# Mutating a minibinder against CinA

The target was competence/damage-inducible protein CinA from Porphyromonadaceae.

Target sequence: MDELKLEEQIGKILRHKGLSIATAESCTVGSICAQIGRVAGASDYLQGGIIAYQAELKDELLGVPLSLIEKHHVVSREVAEAMALGVSERLHTDIGIASTGIAGPTGGDSIRPVGTVWLAAVWHHPEGDRLRCKQLHLMGNRTENIAKAAEEALYLVIDLLQSTDPSTEQ

Starting binder sequence: DDDDNEDDMPFRFSFLGGDGEKRIYVFDSERNRLAYFLELADDFTLEELARQARRRLGGRFDERDYRLLRRAMDRFLRQ

Backbone model:
């Protein structure tokens, strides 16, 4: 259905599979949760979200240890994965989607320039946890980067939900 | 095959690595926080993981947790 918005596609898949989702957001400041939640009936699958904007709050609210953040940097694959695991565990959801990054206009460095965002989505599948991660290199202003990161997060969730099942054969 | 009822267990073992680098995340459900994680070599073993868990979790890691760890590892390796 190329006419459905991403949040509508996600809602159809989640409802069909009987799955729930939670969001853990830093640089997107709740925009992922808001986009998923604007679909009427989203309470059937959207448990909620946690905005852990400061590094310390990633520990306090999501259980991401400060030592992990210090070791890998707050904008990293490892922190995004831990955030996705943390929110799904705390909010008791099948799916966790996380974002951490640098929307700009400042805050970057030569390793992680402005526009660097890590996304992670985990699915606590009955046959084993499944994961998708993506690093973004966004080129817009702050508002554009936040919106694009939220959009890319929804694409990542769809990619995860469409991941290969081990078997559907008889 | 649910004699260990994962919902009641103090630890959850999540193996991740669909993009090549293998990791295990150990979440402490009683404290609502990540207990630790390890990056895994391609030839990691259950005994190595269990040894790390005993060291880090102490007496809170028991035989039921060992069985859950083994099952989580087996599910991961089948993928």

Every structure here was modeled and every binding outcome is a prediction from those models, not a measurement.

## 1. L16V/F37A

Following L16V/F37A, the complex showed impaired predicted binding. In the parent sequence, binder Leu16 had rested against target Asp129 and Leu131, and binder Phe37 against target Leu68. The variant could not be placed reliably on the target. Shortening these side chains probably removed useful nonpolar surface, although their effects could not be separated.

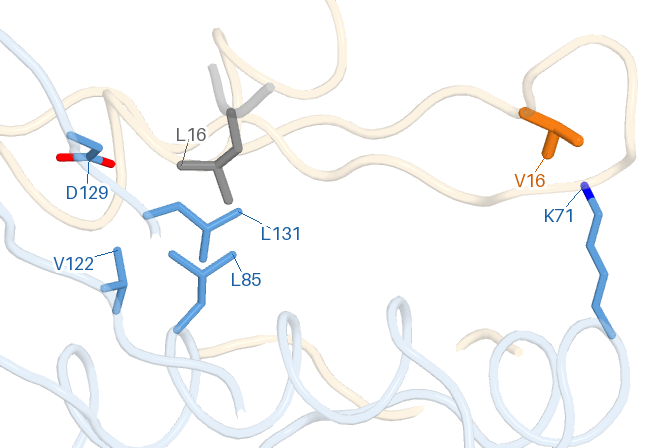
L16V overlaid on the parent pose near target Leu85, Asp129 and Leu131, with the old side chain gray, the new one orange and target residues blue. In every panel, a dashed line is a polar contact in that particular model; some don't hold up in repeat predictions, and the text doesn't count them.

## 2. L16E/D19S/R75K

As far as predicted binding went, L16E/D19S/R75K was detrimental, and the binder's placement was uncertain. Glutamate at binder position 16 may have suited neither nonpolar target Leu131 nor acidic target Asp129. Binder Arg75 had lain against target Glu127 and Gly128, so its replacement could also have mattered, whereas binder Asp19 had no regular partner.

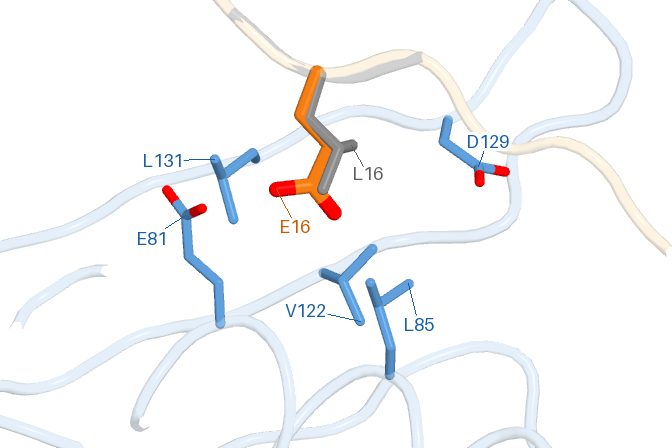
L16E overlaid on the parent pose near target Glu81, Asp129 and Leu131.

## 3. S29R

Our calculations indicated that S29R strongly favored complex formation. Ser29, in a binder loop, had made no lasting contact, but the longer, positively charged arginine formed a salt bridge with target Glu89. Binder Arg23 also gained a bridge to target Glu169. Better pairing with the target's acidic groups likely explained the gain, and this variant became the parent sequence.

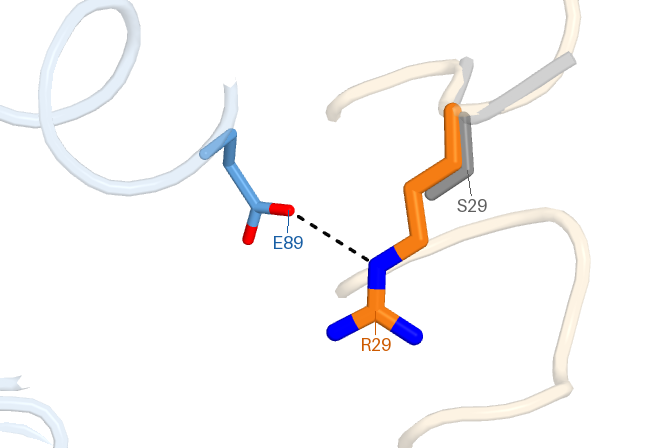
S29R beside target Glu89.

## 4. R29Y

If tested, R29Y would be expected to fall far behind the parent sequence. Binder Tyr29 lay against target Glu89 and hydrogen-bonded to it, but the salt bridge was gone. New bonds from binder Arg12 to target His124 and Asp129 did not compensate. This suggested that position 29 needed positive charge as well as reach.

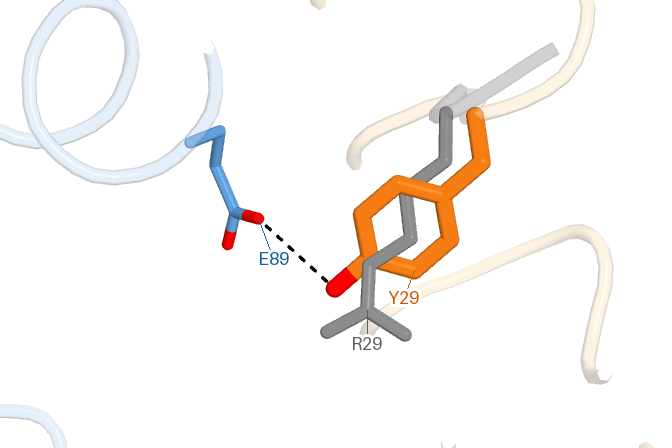
R29Y beside target Glu89.

## 5. D19N

With the parent sequence as the baseline, D19N left predicted affinity about the same. The binder's loop aspartate had lacked a consistent partner, and asparagine only grazed target Ser167. The charge here seemed to matter little, and the mutation was not kept.

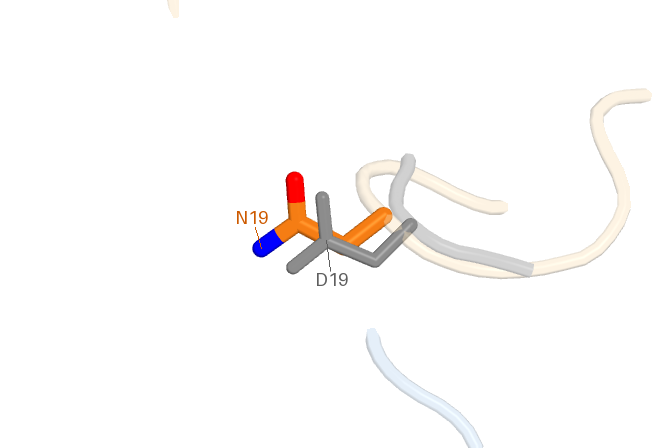
D19N, with no target residue near enough to be drawn.

## 6. R12N/F15V/E39Y

Following R12N/F15V/E39Y, modeled binding was greatly impaired, and no dependable arrangement emerged. Binder Arg12, on the first strand, had bridged to target Glu89 and touched target His124, while binder Phe15 had been peripheral. Losing the arginine's charge plausibly outweighed any relief from removing binder Glu39 near like-charged target Glu78, but no mutation was tested alone.

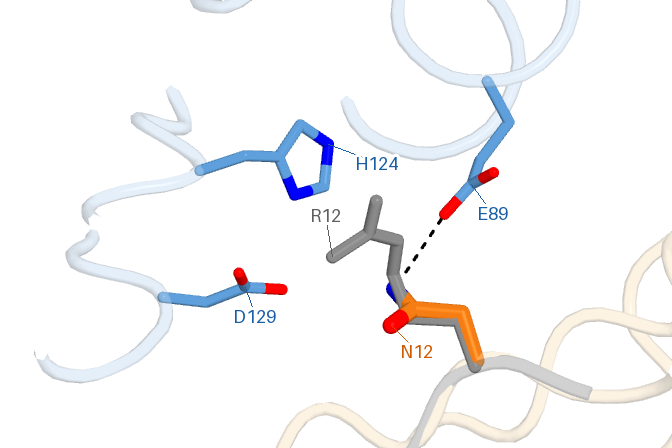
R12N with target Glu89, His124 and Asp129.

## 7. F27I/R29E/L34Y

For predicted binding, F27I/R29E/L34Y was highly detrimental, leaving the interface unresolved. Reversing the charge at binder position 29 probably turned attraction to target Glu89 into repulsion. The other mutations may have disturbed the fit of binder Phe27 against target Gly86 and Glu89, or of binder Leu34 against target Pro65.

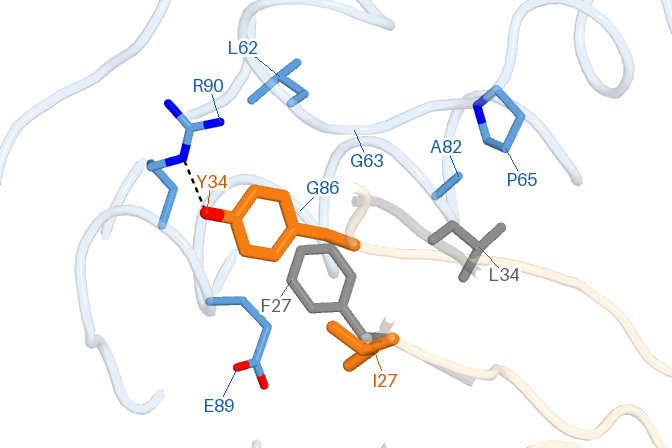
L34Y and F27I with target Gly63, Pro65, Gly86 and Glu89.

## 8. G20Y/R23V

Our calculations indicated that G20Y/R23V strongly disfavored complex formation. Binder Arg23, on the second strand, had formed salt bridges with target Glu81 and Glu169, whereas valine made no persistent contact. Binder Tyr20 reached from a loop to target Arg77 and Cys133, but this added packing apparently could not replace the lost charge pairs.

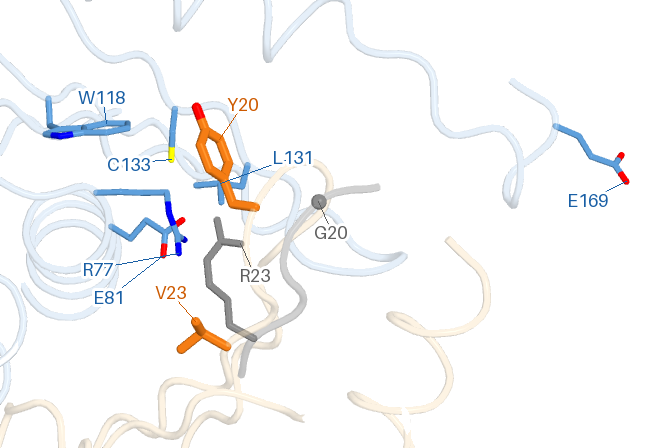
R23V and G20Y with target Arg77, Glu81, Cys133 and Glu169.

## 9. F15H/G18K/R33K

In a test, F15H/G18K/R33K would be expected to trail the parent sequence by a wide margin. Binder Arg33, on the third strand, had bridged to target Asp59, and binder Gly18 had shared a backbone hydrogen bond with target Ser167. Lys33 preserved the charge but changed its reach and geometry. Without a trustworthy model of the complex, the cause remained open.

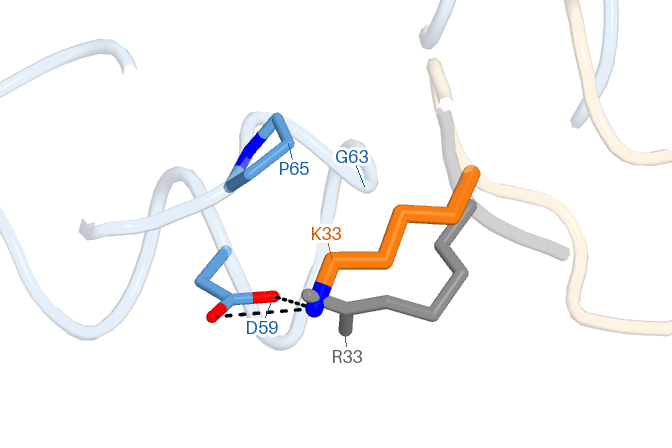
R33K with target Asp59, Gly63 and Pro65.

## 10. S14F/G17Y

Relative to the parent sequence, S14F/G17Y sharply lowered predicted affinity. Binder Ser14, on the first strand, had hydrogen-bonded to target Asp129. Phenylalanine traded that bond for packing against target Leu85, Glu89, His124 and Asp129, while binder Tyr17 only brushed target Leu131. Covering acidic groups with a nonpolar ring may have been costly, although binder Arg23 also shifted a bridge from target Glu169 to Glu78.

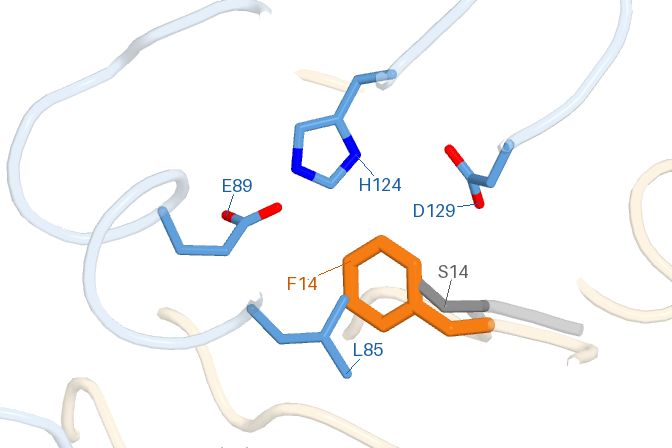
S14F with target Leu85, Glu89, His124 and Asp129.

## 11. R33L/L34G

Following R33L/L34G, the complex showed much poorer predicted binding and no well-defined geometry. Binder Leu33 could not supply the salt bridge to target Asp59. Binder Leu34 had covered target Pro65 and made a backbone hydrogen bond with target Gly63. Glycine removed that side chain and may also have loosened the strand.

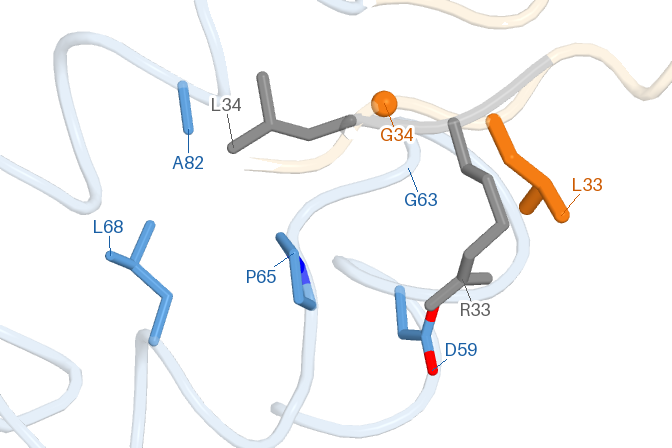
L34G and R33L with target Asp59, Gly63 and Pro65.

## 12. E21Q/F27H

As far as modeled binding went, E21Q/F27H was about neutral and was not carried forward. Binder Gln21 lost the glutamate's salt bridge to target Arg77. Binder His27 kept contact with target Glu89 and met target Leu85 in place of Gly86. Either both second-strand mutations were tolerated or their effects canceled.

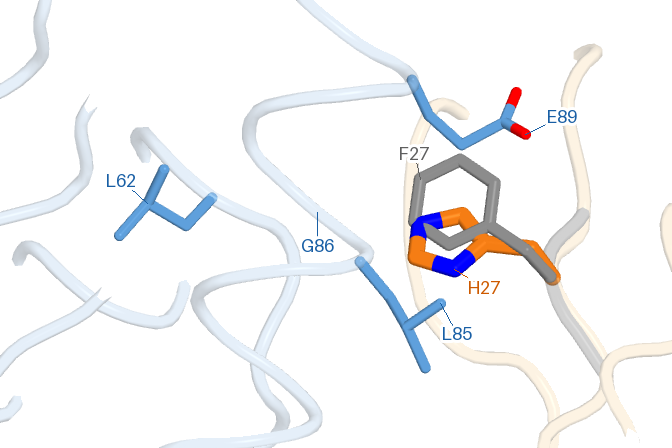
F27H with target Leu62, Leu85, Gly86 and Glu89.

## 13. L16M/R33Y

Our calculations indicated that L16M/R33Y heavily disfavored complex formation, and the new contacts could not be established. Tyrosine at binder position 33 lacked the charge that had paired with target Asp59, a likely cost. Methionine might also have fitted target Leu131 less well than binder Leu16 had.

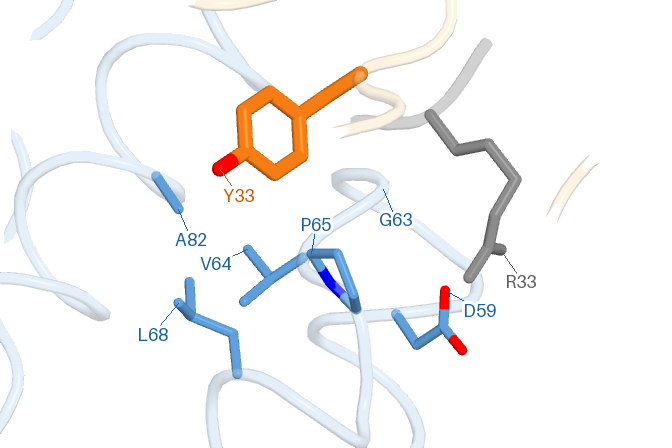
R33Y with target Asp59, Gly63, Val64 and Pro65.

## 14. F27Y/R33E

If tested, F27Y/R33E would be expected to finish far behind the parent sequence. Binder Glu33 still lay against target Gly63, but now presented a negative charge to target Asp59, the former salt-bridge partner. Binder Tyr27 retained contact with target Glu89 but not Gly86. Repulsion was the simplest explanation, though the tyrosine could have contributed.

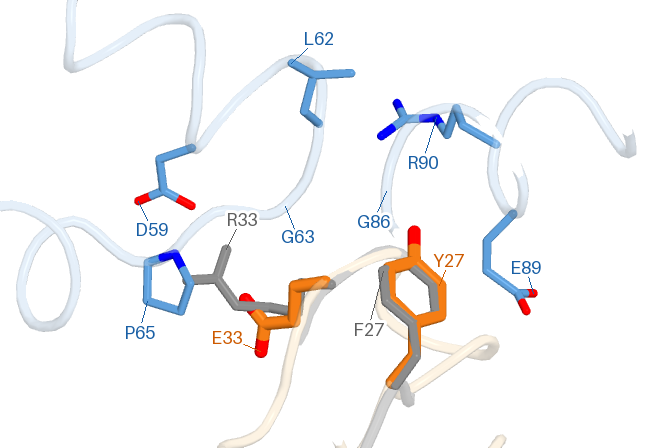
F27Y and R33E with target Asp59, Gly63, Gly86 and Glu89.

## 15. G18H/F37M

With the parent sequence as the baseline, G18H/F37M raised predicted affinity. Binder His18 exchanged glycine's backbone bond to target Ser167 for packing against target Arg77 and Cys133, and binder Leu16 gained contact with target Leu85 and Val122. Binder Met37 only skimmed target Leu68, His72 and Glu78, whereas phenylalanine had pressed against Glu78. The added first-strand packing may have helped, but neither mutation was isolated. Both entered the parent sequence.

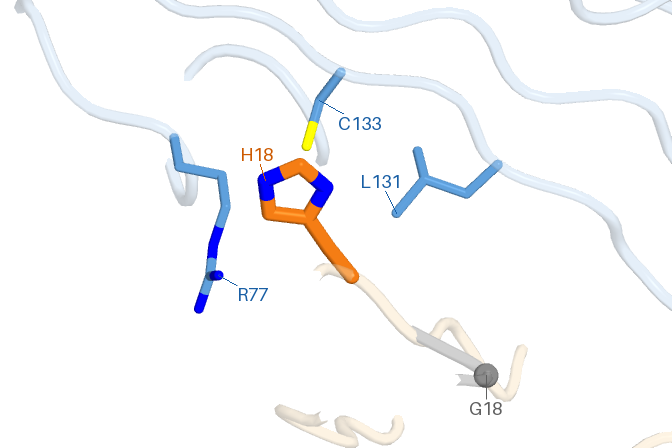
G18H near target Arg77, Leu131 and Cys133, with the old binder overlaid on the new pose.

## 16. G17E/F27M/N32G

Following G17E/F27M/N32G, the complex showed improved predicted binding. Binder Phe27 had by then been packing only against target Glu89, and the flexible methionine reached target Leu85 as well. Binder Gly32 lost asparagine's packing against target Arg90 but kept the backbone hydrogen bond. Binder Glu17, like glycine before it, hardly met target Leu131.

Binder Leu16 lost its contacts with target Leu85 and Val122, so the contacts did not fully explain the gain. All three mutations entered the parent sequence.

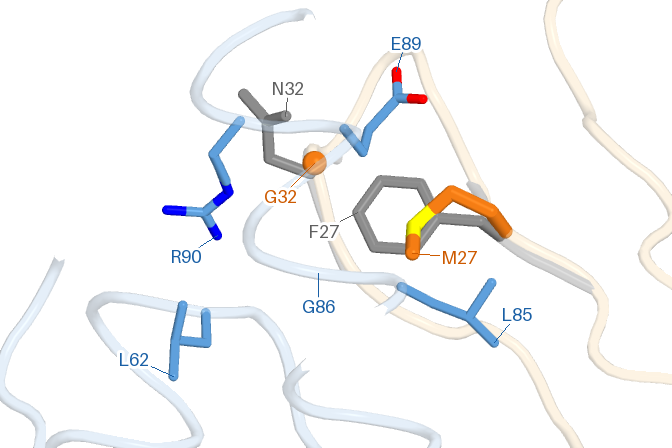
F27M and N32G with target Leu85, Glu89 and Arg90.

## 17. S14I

For predicted binding, S14I was detrimental. Binder Ile14 settled against target Leu85 and Asp129 but could not make serine's hydrogen bond to the aspartate. Extra contacts from binder Arg12 and Leu16 did not make up the difference. Together with S14F/G17Y, this suggested that a small hydrogen-bond donor suited the site better than nonpolar bulk.

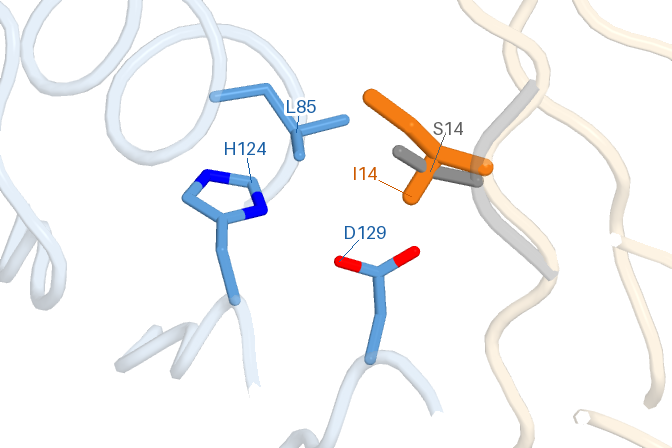
S14I with target Leu85, His124 and Asp129.

## The best design and what the predictions favored

Variant 16 was the best overall, with far better predicted binding than the start and a confidently modeled interface. It carried G17E/G18H/F27M/S29R/N32G/F37M.

Final binder sequence: DDDDNEDDMPFRFSFLEHDGEKRIYVMDRERGRLAYMLELADDFTLEELARQARRRLGGRFDERDYRLLRRAMDRFLRQ

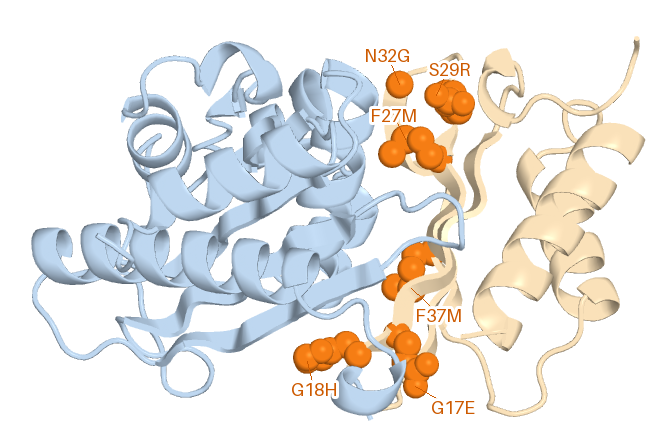
The whole final complex, with the target pale blue, the binder pale orange and side chains that differ from the start as orange spheres.

The predictions favored a binder that met the target's acidic residues with arginines. The clearest case was binder Arg29 against target Glu89. Combined mutations also supported binder Arg12 against target Glu89, binder Arg23 against target Glu78 and Glu81, and binder Arg33 against target Asp59. A single mutation supported keeping binder Ser14 as a small polar partner for target Asp129.

Around these polar contacts, the favored design fitted binder Leu16 to target Leu131, binder His18 to target Arg77 and Cys133, binder Met27 to target Leu85, and binder Leu34 to target Pro65, though none of these was tested alone. Binder positions 32 and 34 supplied backbone hydrogen bonds to target Arg90 and Gly63, respectively.

The predictions argued against removing or reversing the binder's interface arginine charges, shrinking its leucines at positions 16 and 34, or putting nonpolar bulk at position 14. Added packing generally did not repay the loss of a side-chain bond to one of the target's acidic groups.